# Substitutions in an antibody Fv against ribosomal protein bS20

How can an antibody grip a surface where small alanines and glycines lie among leucines and charged side chains? Nonpolar groups must be covered closely, while buried polar groups need partners to replace the water they lose. Here the surface is formed by helices and adjoining loops of small ribosomal subunit protein bS20, from the PVC group of bacteria.

Target sequence: MPHHQAQKKSLRQDAKRYERNRSAKSRVRTLEKKLRATLAKGDVEGARAQFKDVQKALDHAKSRKLLKAETVSRKKGQLAKHVNALAASSAQ

Starting Fv: VH: QVQLQQSGAELVRPGTSVKMSCKAAGYTFTNFFLGWIKQRPGHGLEWIGDILLGLGLINYNEKFKVKATLTADTSSVTAYMQLSSLTSEDSAIYYCTRRHRLLIAYWGQGTLVTVSA VL: DIVMTQSPSSLAMSVGQKVTLSCKSSQSLQLESKGRNLLAWYQQKPGQSPKMLVYFATKRASGVPDRFIGSGSGTDFTLTISSVQAEDLADYFCQQSHDLPFTFGAGTKLELK

All structures and effects described here are a model's predictions, plausible but untested by experiment. Binder residues are marked HC (heavy chain) or LC (light chain), and numbering is sequential along each chain.

At the start, HC CDR3 and LC CDR3 meet the target around Lys41, while HC CDR1, CDR2 and CDR3 reach its C-terminal region. Each mutant is made from, and compared with, the template, meaning the best design so far.

## HC p.Asn59Asp

HC Asn59, in CDR2, rests against target Ala40 and hydrogen-bonds to its backbone. With aspartate, predicted binding is essentially unchanged, and the template stays.

The bond disappears, but HC Arg99 gains one to the same residue's backbone, which may compensate.

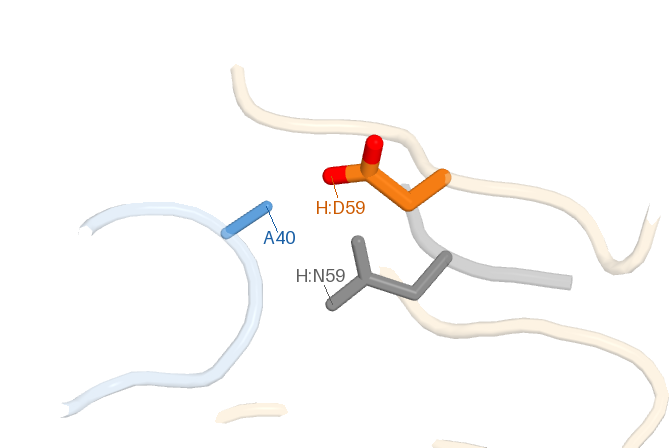
HC p.Asn59Asp beside target Ala40, with the old side chain gray, the new one orange and the target blue. The close-ups each come from a single predicted structure, whose polar contacts are dashed; the description keeps to bonds found in a majority of the models.

## LC p.Phe102Gly

LC Phe102, in CDR3, only grazes target Lys41. The glycine mutant comes out behind in the prediction and is dropped.

No reliable pose emerges. So slight a contact hardly explains the loss; the ring may instead support the surrounding loops.

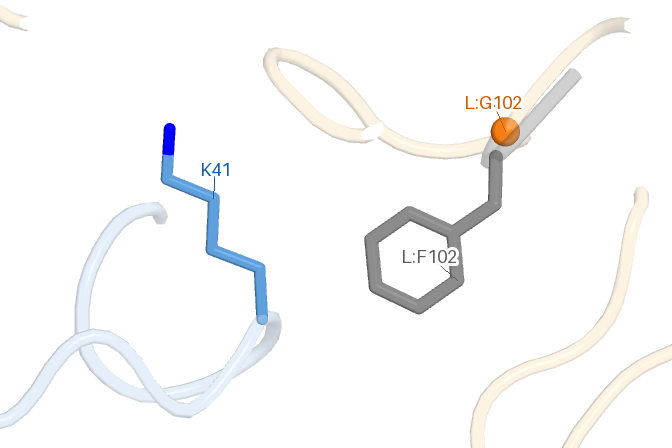
LC p.Phe102Gly near target Lys41.

## HC p.Asn31Ala

HC Asn31, in CDR1, touches target Ser89 and hydrogen-bonds to it through the binder's main chain. Alanine is about level by the score and is not kept.

Both contacts survive, suggesting that they do not need the side-chain amide.

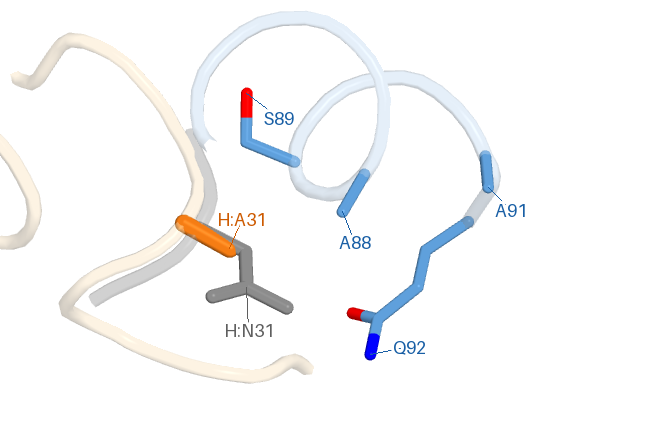
HC p.Asn31Ala with target Ala88, Ser89, Ala91 and Gln92.

## HC p.Leu57Met

HC Leu57, in CDR2, scarcely reaches target Leu39 and Ala40. Methionine greatly improves predicted binding, and this mutant becomes the template.

HC Met57 settles against both residues, probably because its longer, unbranched side chain fits this nonpolar patch. Other contacts shift too: HC Arg99 gains a hydrogen bond to the target's Ala40 backbone, while HC Asn31 loses its bond to target Ser89.

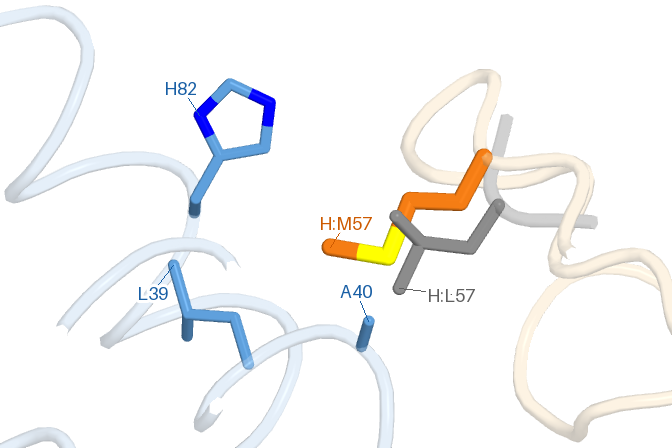
HC p.Leu57Met with target Leu39, Ala40 and His82.

## HC p.Leu55Ile

HC Leu55, also in CDR2, lies against target His82 and Ala85. The predicted effect of isoleucine is positive, so it joins the template.

It keeps both contacts and adds target Lys81. Branching nearer the backbone may suit this helix face better.

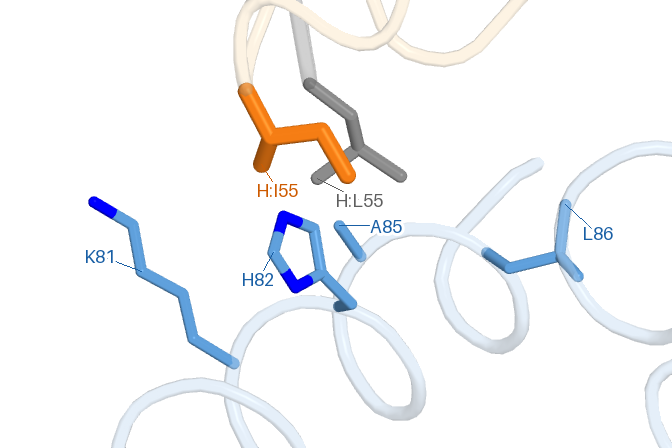
HC p.Leu55Ile with target Lys81, His82, Ala85 and Leu86.

## HC p.Thr28Ser, HC p.Arg101Gly and LC p.His98Tyr

HC Thr28, in CDR1, has no lasting contact. In the CDR3 loops, HC Arg101 covers target Gly42 and Val44 and bonds to the Ala87 backbone, while LC His98 makes a main-chain hydrogen bond to target Lys41. The mutant is inferior by the score and is discarded.

HC Ser28 stays clear and LC Tyr98 keeps its bond, but HC Gly101 only brushes the target. Losing arginine is the likeliest cause, though it is not tested alone.

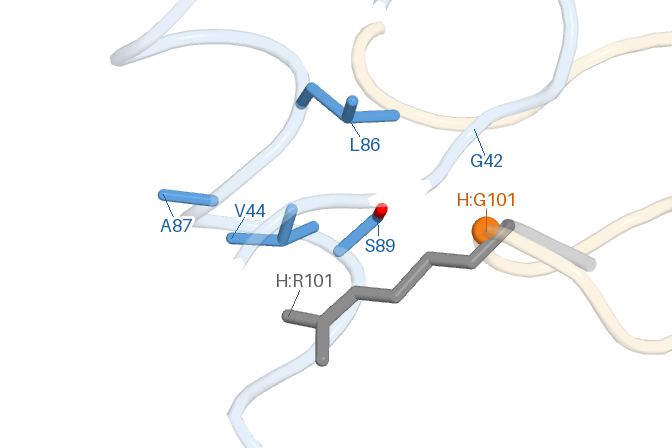
HC p.Arg101Gly with target Gly42, Val44 and Ala87.

## HC p.His100Gln

HC His100, in CDR3, leans on target Ser89 and Ser90. Glutamine leaves predicted binding about the same, and histidine stays.

Only a faint touch on target Ser90 remains, so these contacts probably contribute little.

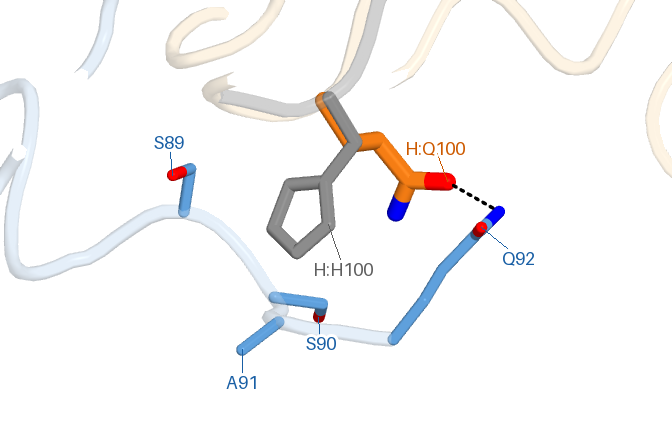
HC p.His100Gln beside target Ser89 through Gln92.

## LC p.Ser33Arg

LC Ser33, in CDR1, skims target Asp43 and Gly46. Arginine has a roughly neutral predicted effect and is not adopted.

It forms salt bridges with target Asp43 and Glu45, while LC Leu31 loses contact with that aspartate. Exposed salt bridges often barely repay the cost of shedding water, which may apply here.

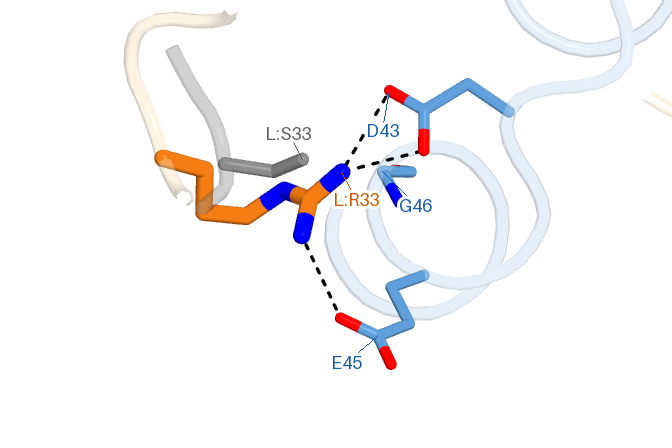
LC p.Ser33Arg with target Asp43, Glu45 and Gly46.

## HC p.Arg99Tyr, LC p.Leu100Met and LC p.Phe102Glu

All three original CDR3 residues now contact target Lys41. HC Arg99 also hydrogen-bonds to the target backbone at Ala40 and Lys41, and LC Leu100 touches that alanine. This mutant falls far behind in the prediction, and the template stands.

The model cannot place it reliably. Tyrosine is unlikely to reproduce arginine's bonds, and glutamate may bury a charge, but their effects cannot be separated.

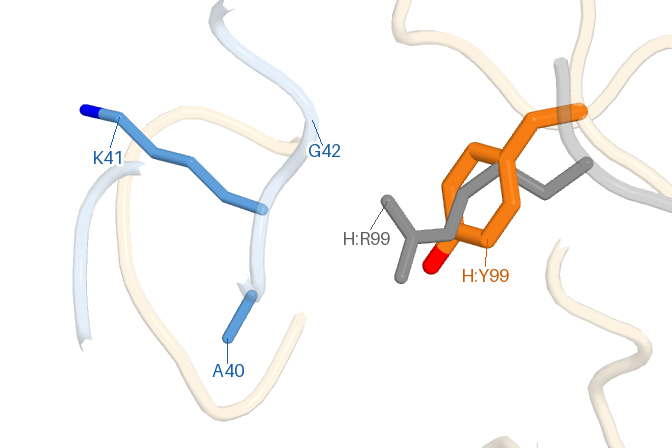
HC p.Arg99Tyr, overlaid on the template's pose, with target Ala40, Lys41 and Gly42.

## HC p.Arg101His, LC p.Ser33Glu and LC p.Ser97Asn

HC Arg101 spans target Gly42, Val44 and Ala87. LC Ser33 lightly touches target Asp43 and Gly46, as LC Ser97, in CDR3, does target Lys41. Predicted binding is sharply reduced, and none of these substitutions is kept.

HC His101 meets target Val44 and Ser90 and bonds to the Leu86 backbone. LC Asn97 remains marginal, and LC Glu33 makes no stable contact. Histidine's shorter reach and repulsion between glutamate and the acidic target patch could both contribute.

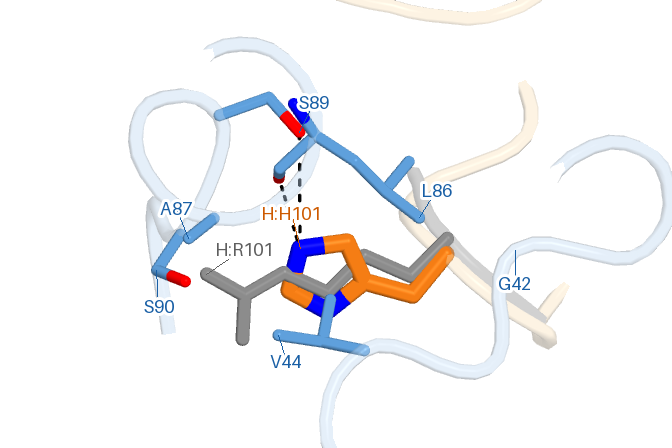
HC p.Arg101His with target Val44, Leu86, Ala87 and Ser90.

## HC p.Leu102Ser, LC p.Leu100Phe and LC p.Phe102Ile

HC Leu102, in CDR3, lies across target Lys41, Gly42 and Asp43. LC Leu100 and LC Phe102 flank the same lysine. By the score the mutant is inferior, so the template is retained.

LC Phe100 preserves contact with target Ala40 and Lys41, but HC Ser102 hardly reaches the lysine and LC Ile102 loses it. Thinner nonpolar cover around that side chain may be responsible, despite a salt bridge gained by LC Asp99.

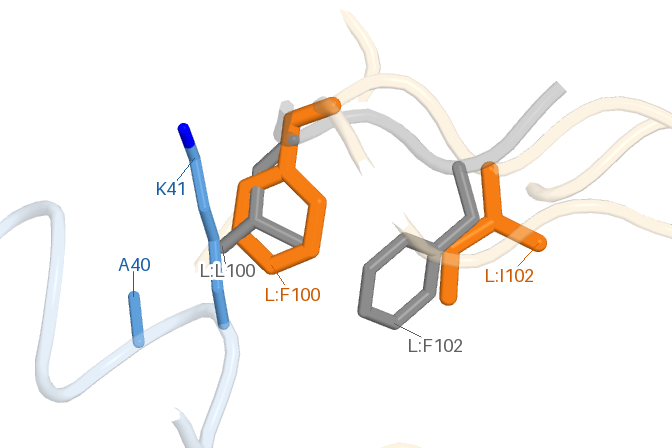
LC p.Leu100Phe and LC p.Phe102Ile with target Ala40 and Lys41.

## HC p.His100Tyr

HC His100 contacts target Ser89 and Ser90. Tyrosine comes out about even in the prediction and is not carried forward.

Its larger ring adds target Ala91. As with glutamine, the extent of contact seems unimportant, perhaps because this tail is flexible.

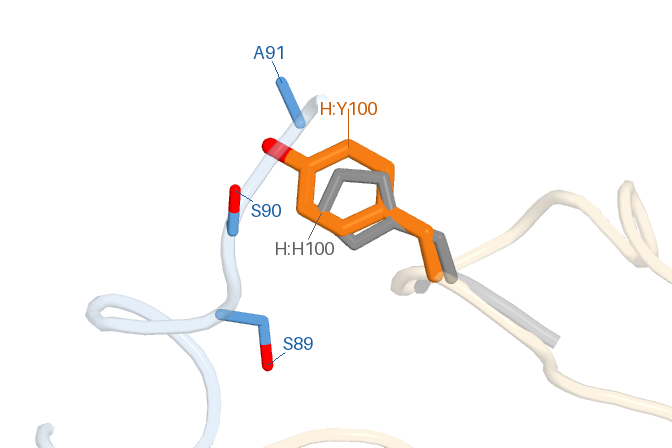
HC p.His100Tyr with target Ser89, Ser90 and Ala91.

## HC p.Thr28Ile

HC Thr28 has no persistent partner on the target. With isoleucine, predicted binding is practically unchanged, and threonine stays.

The new side chain just reaches target Gln92, while LC Lys34 loses its salt bridge to target Glu45. Both changes are probably peripheral.

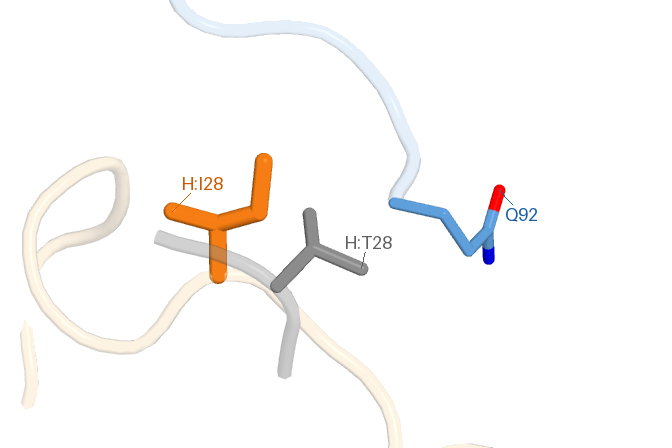
HC p.Thr28Ile near target Gln92.

## HC p.Leu52Phe, HC p.Ile55Thr and LC p.Gln30Phe

Neither HC Leu52, in CDR2, nor LC Gln30, in CDR1, holds a steady contact. HC Ile55 touches target Lys81, His82 and Ala85. The mutant comes out ahead in the prediction, and all three substitutions enter the template.

HC Phe52 now covers target His82, Ala85 and Leu86, HC Thr55 keeps only the histidine, and LC Phe30 remains unengaged. The ring at HC 52 plausibly takes over packing on this helix as its neighbor shrinks, but no single substitution can be credited.

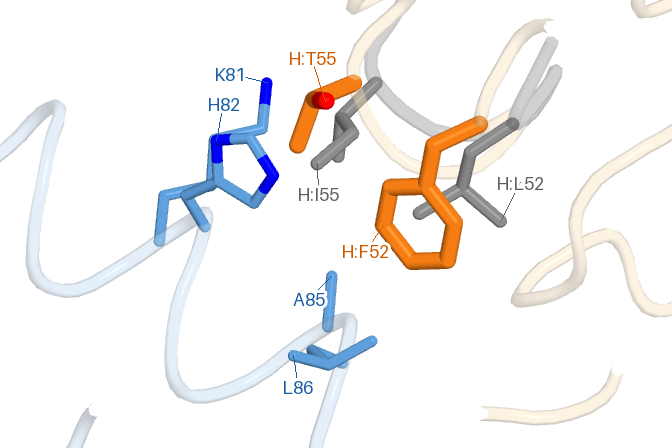
HC p.Leu52Phe and HC p.Ile55Thr with target Lys81, His82, Ala85 and Leu86.

## LC p.Asp99Thr

LC Asp99, in CDR3, forms a salt bridge with target Lys41. The predicted effect of threonine is negligible, so aspartate remains.

LC Thr99 has no stable contact, which suggests that the lysine is held mainly by packing and backbone bonds.

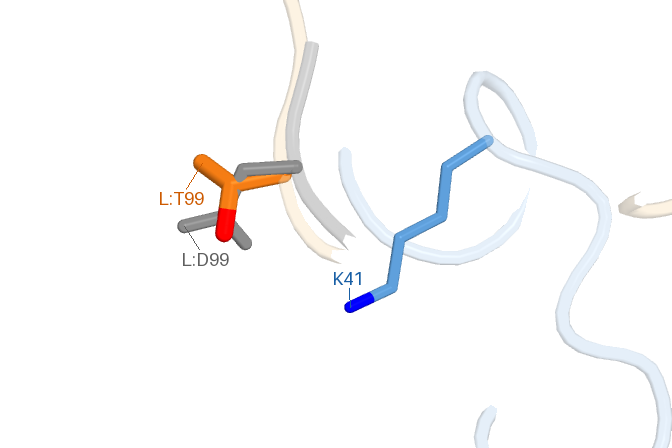
LC p.Asp99Thr beside target Lys41.

## What this target wants from a binder

The best design carries HC p.Leu52Phe, HC p.Leu55Thr, HC p.Leu57Met and LC p.Gln30Phe. It is far ahead of the start in the prediction, with moderate confidence in its modelled interface.

Final Fv: VH: QVQLQQSGAELVRPGTSVKMSCKAAGYTFTNFFLGWIKQRPGHGLEWIGDIFLGTGMINYNEKFKVKATLTADTSSVTAYMQLSSLTSEDSAIYYCTRRHRLLIAYWGQGTLVTVSA VL: DIVMTQSPSSLAMSVGQKVTLSCKSSQSLFLESKGRNLLAWYQQKPGQSPKMLVYFATKRASGVPDRFIGSGSGTDFTLTISSVQAEDLADYFCQQSHDLPFTFGAGTKLELK

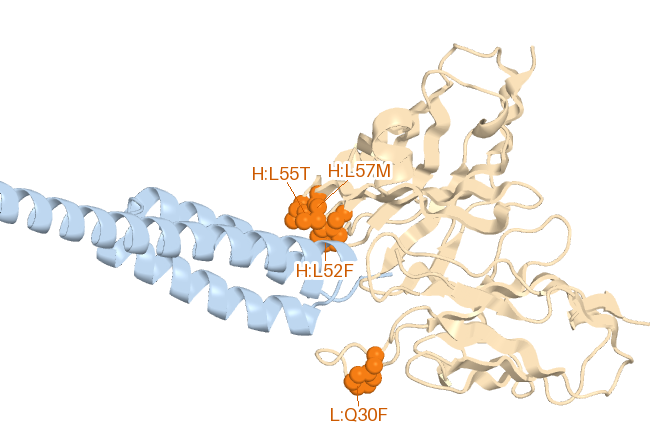
The final complex, with the target pale blue, the binder pale orange and side chains that differ from the start as orange spheres.

The predictions favor nonpolar packing by HC CDR2. The clearest case is flexible HC Met57 against target Leu39 and Ala40. Aromatic HC Phe52 beside a smaller HC Thr55 also appears to suit the helix around target His82, although that evidence comes from a combined mutant.

They also favor keeping HC Arg99 and HC Arg101 as long hydrogen-bond donors to the target backbone, and hydrophobic HC Leu102, LC Leu100 and LC Phe102 around target Lys41. Of these, only LC Phe102 is tested alone.

Changing contacts with the target's tail, or adding or removing salt bridges, makes little predicted difference. The changes to avoid, on these predictions, are removing the ring at LC 102 and, less certainly, replacing either arginine, shrinking HC Leu102 or placing an acid near target Asp43 and Glu45.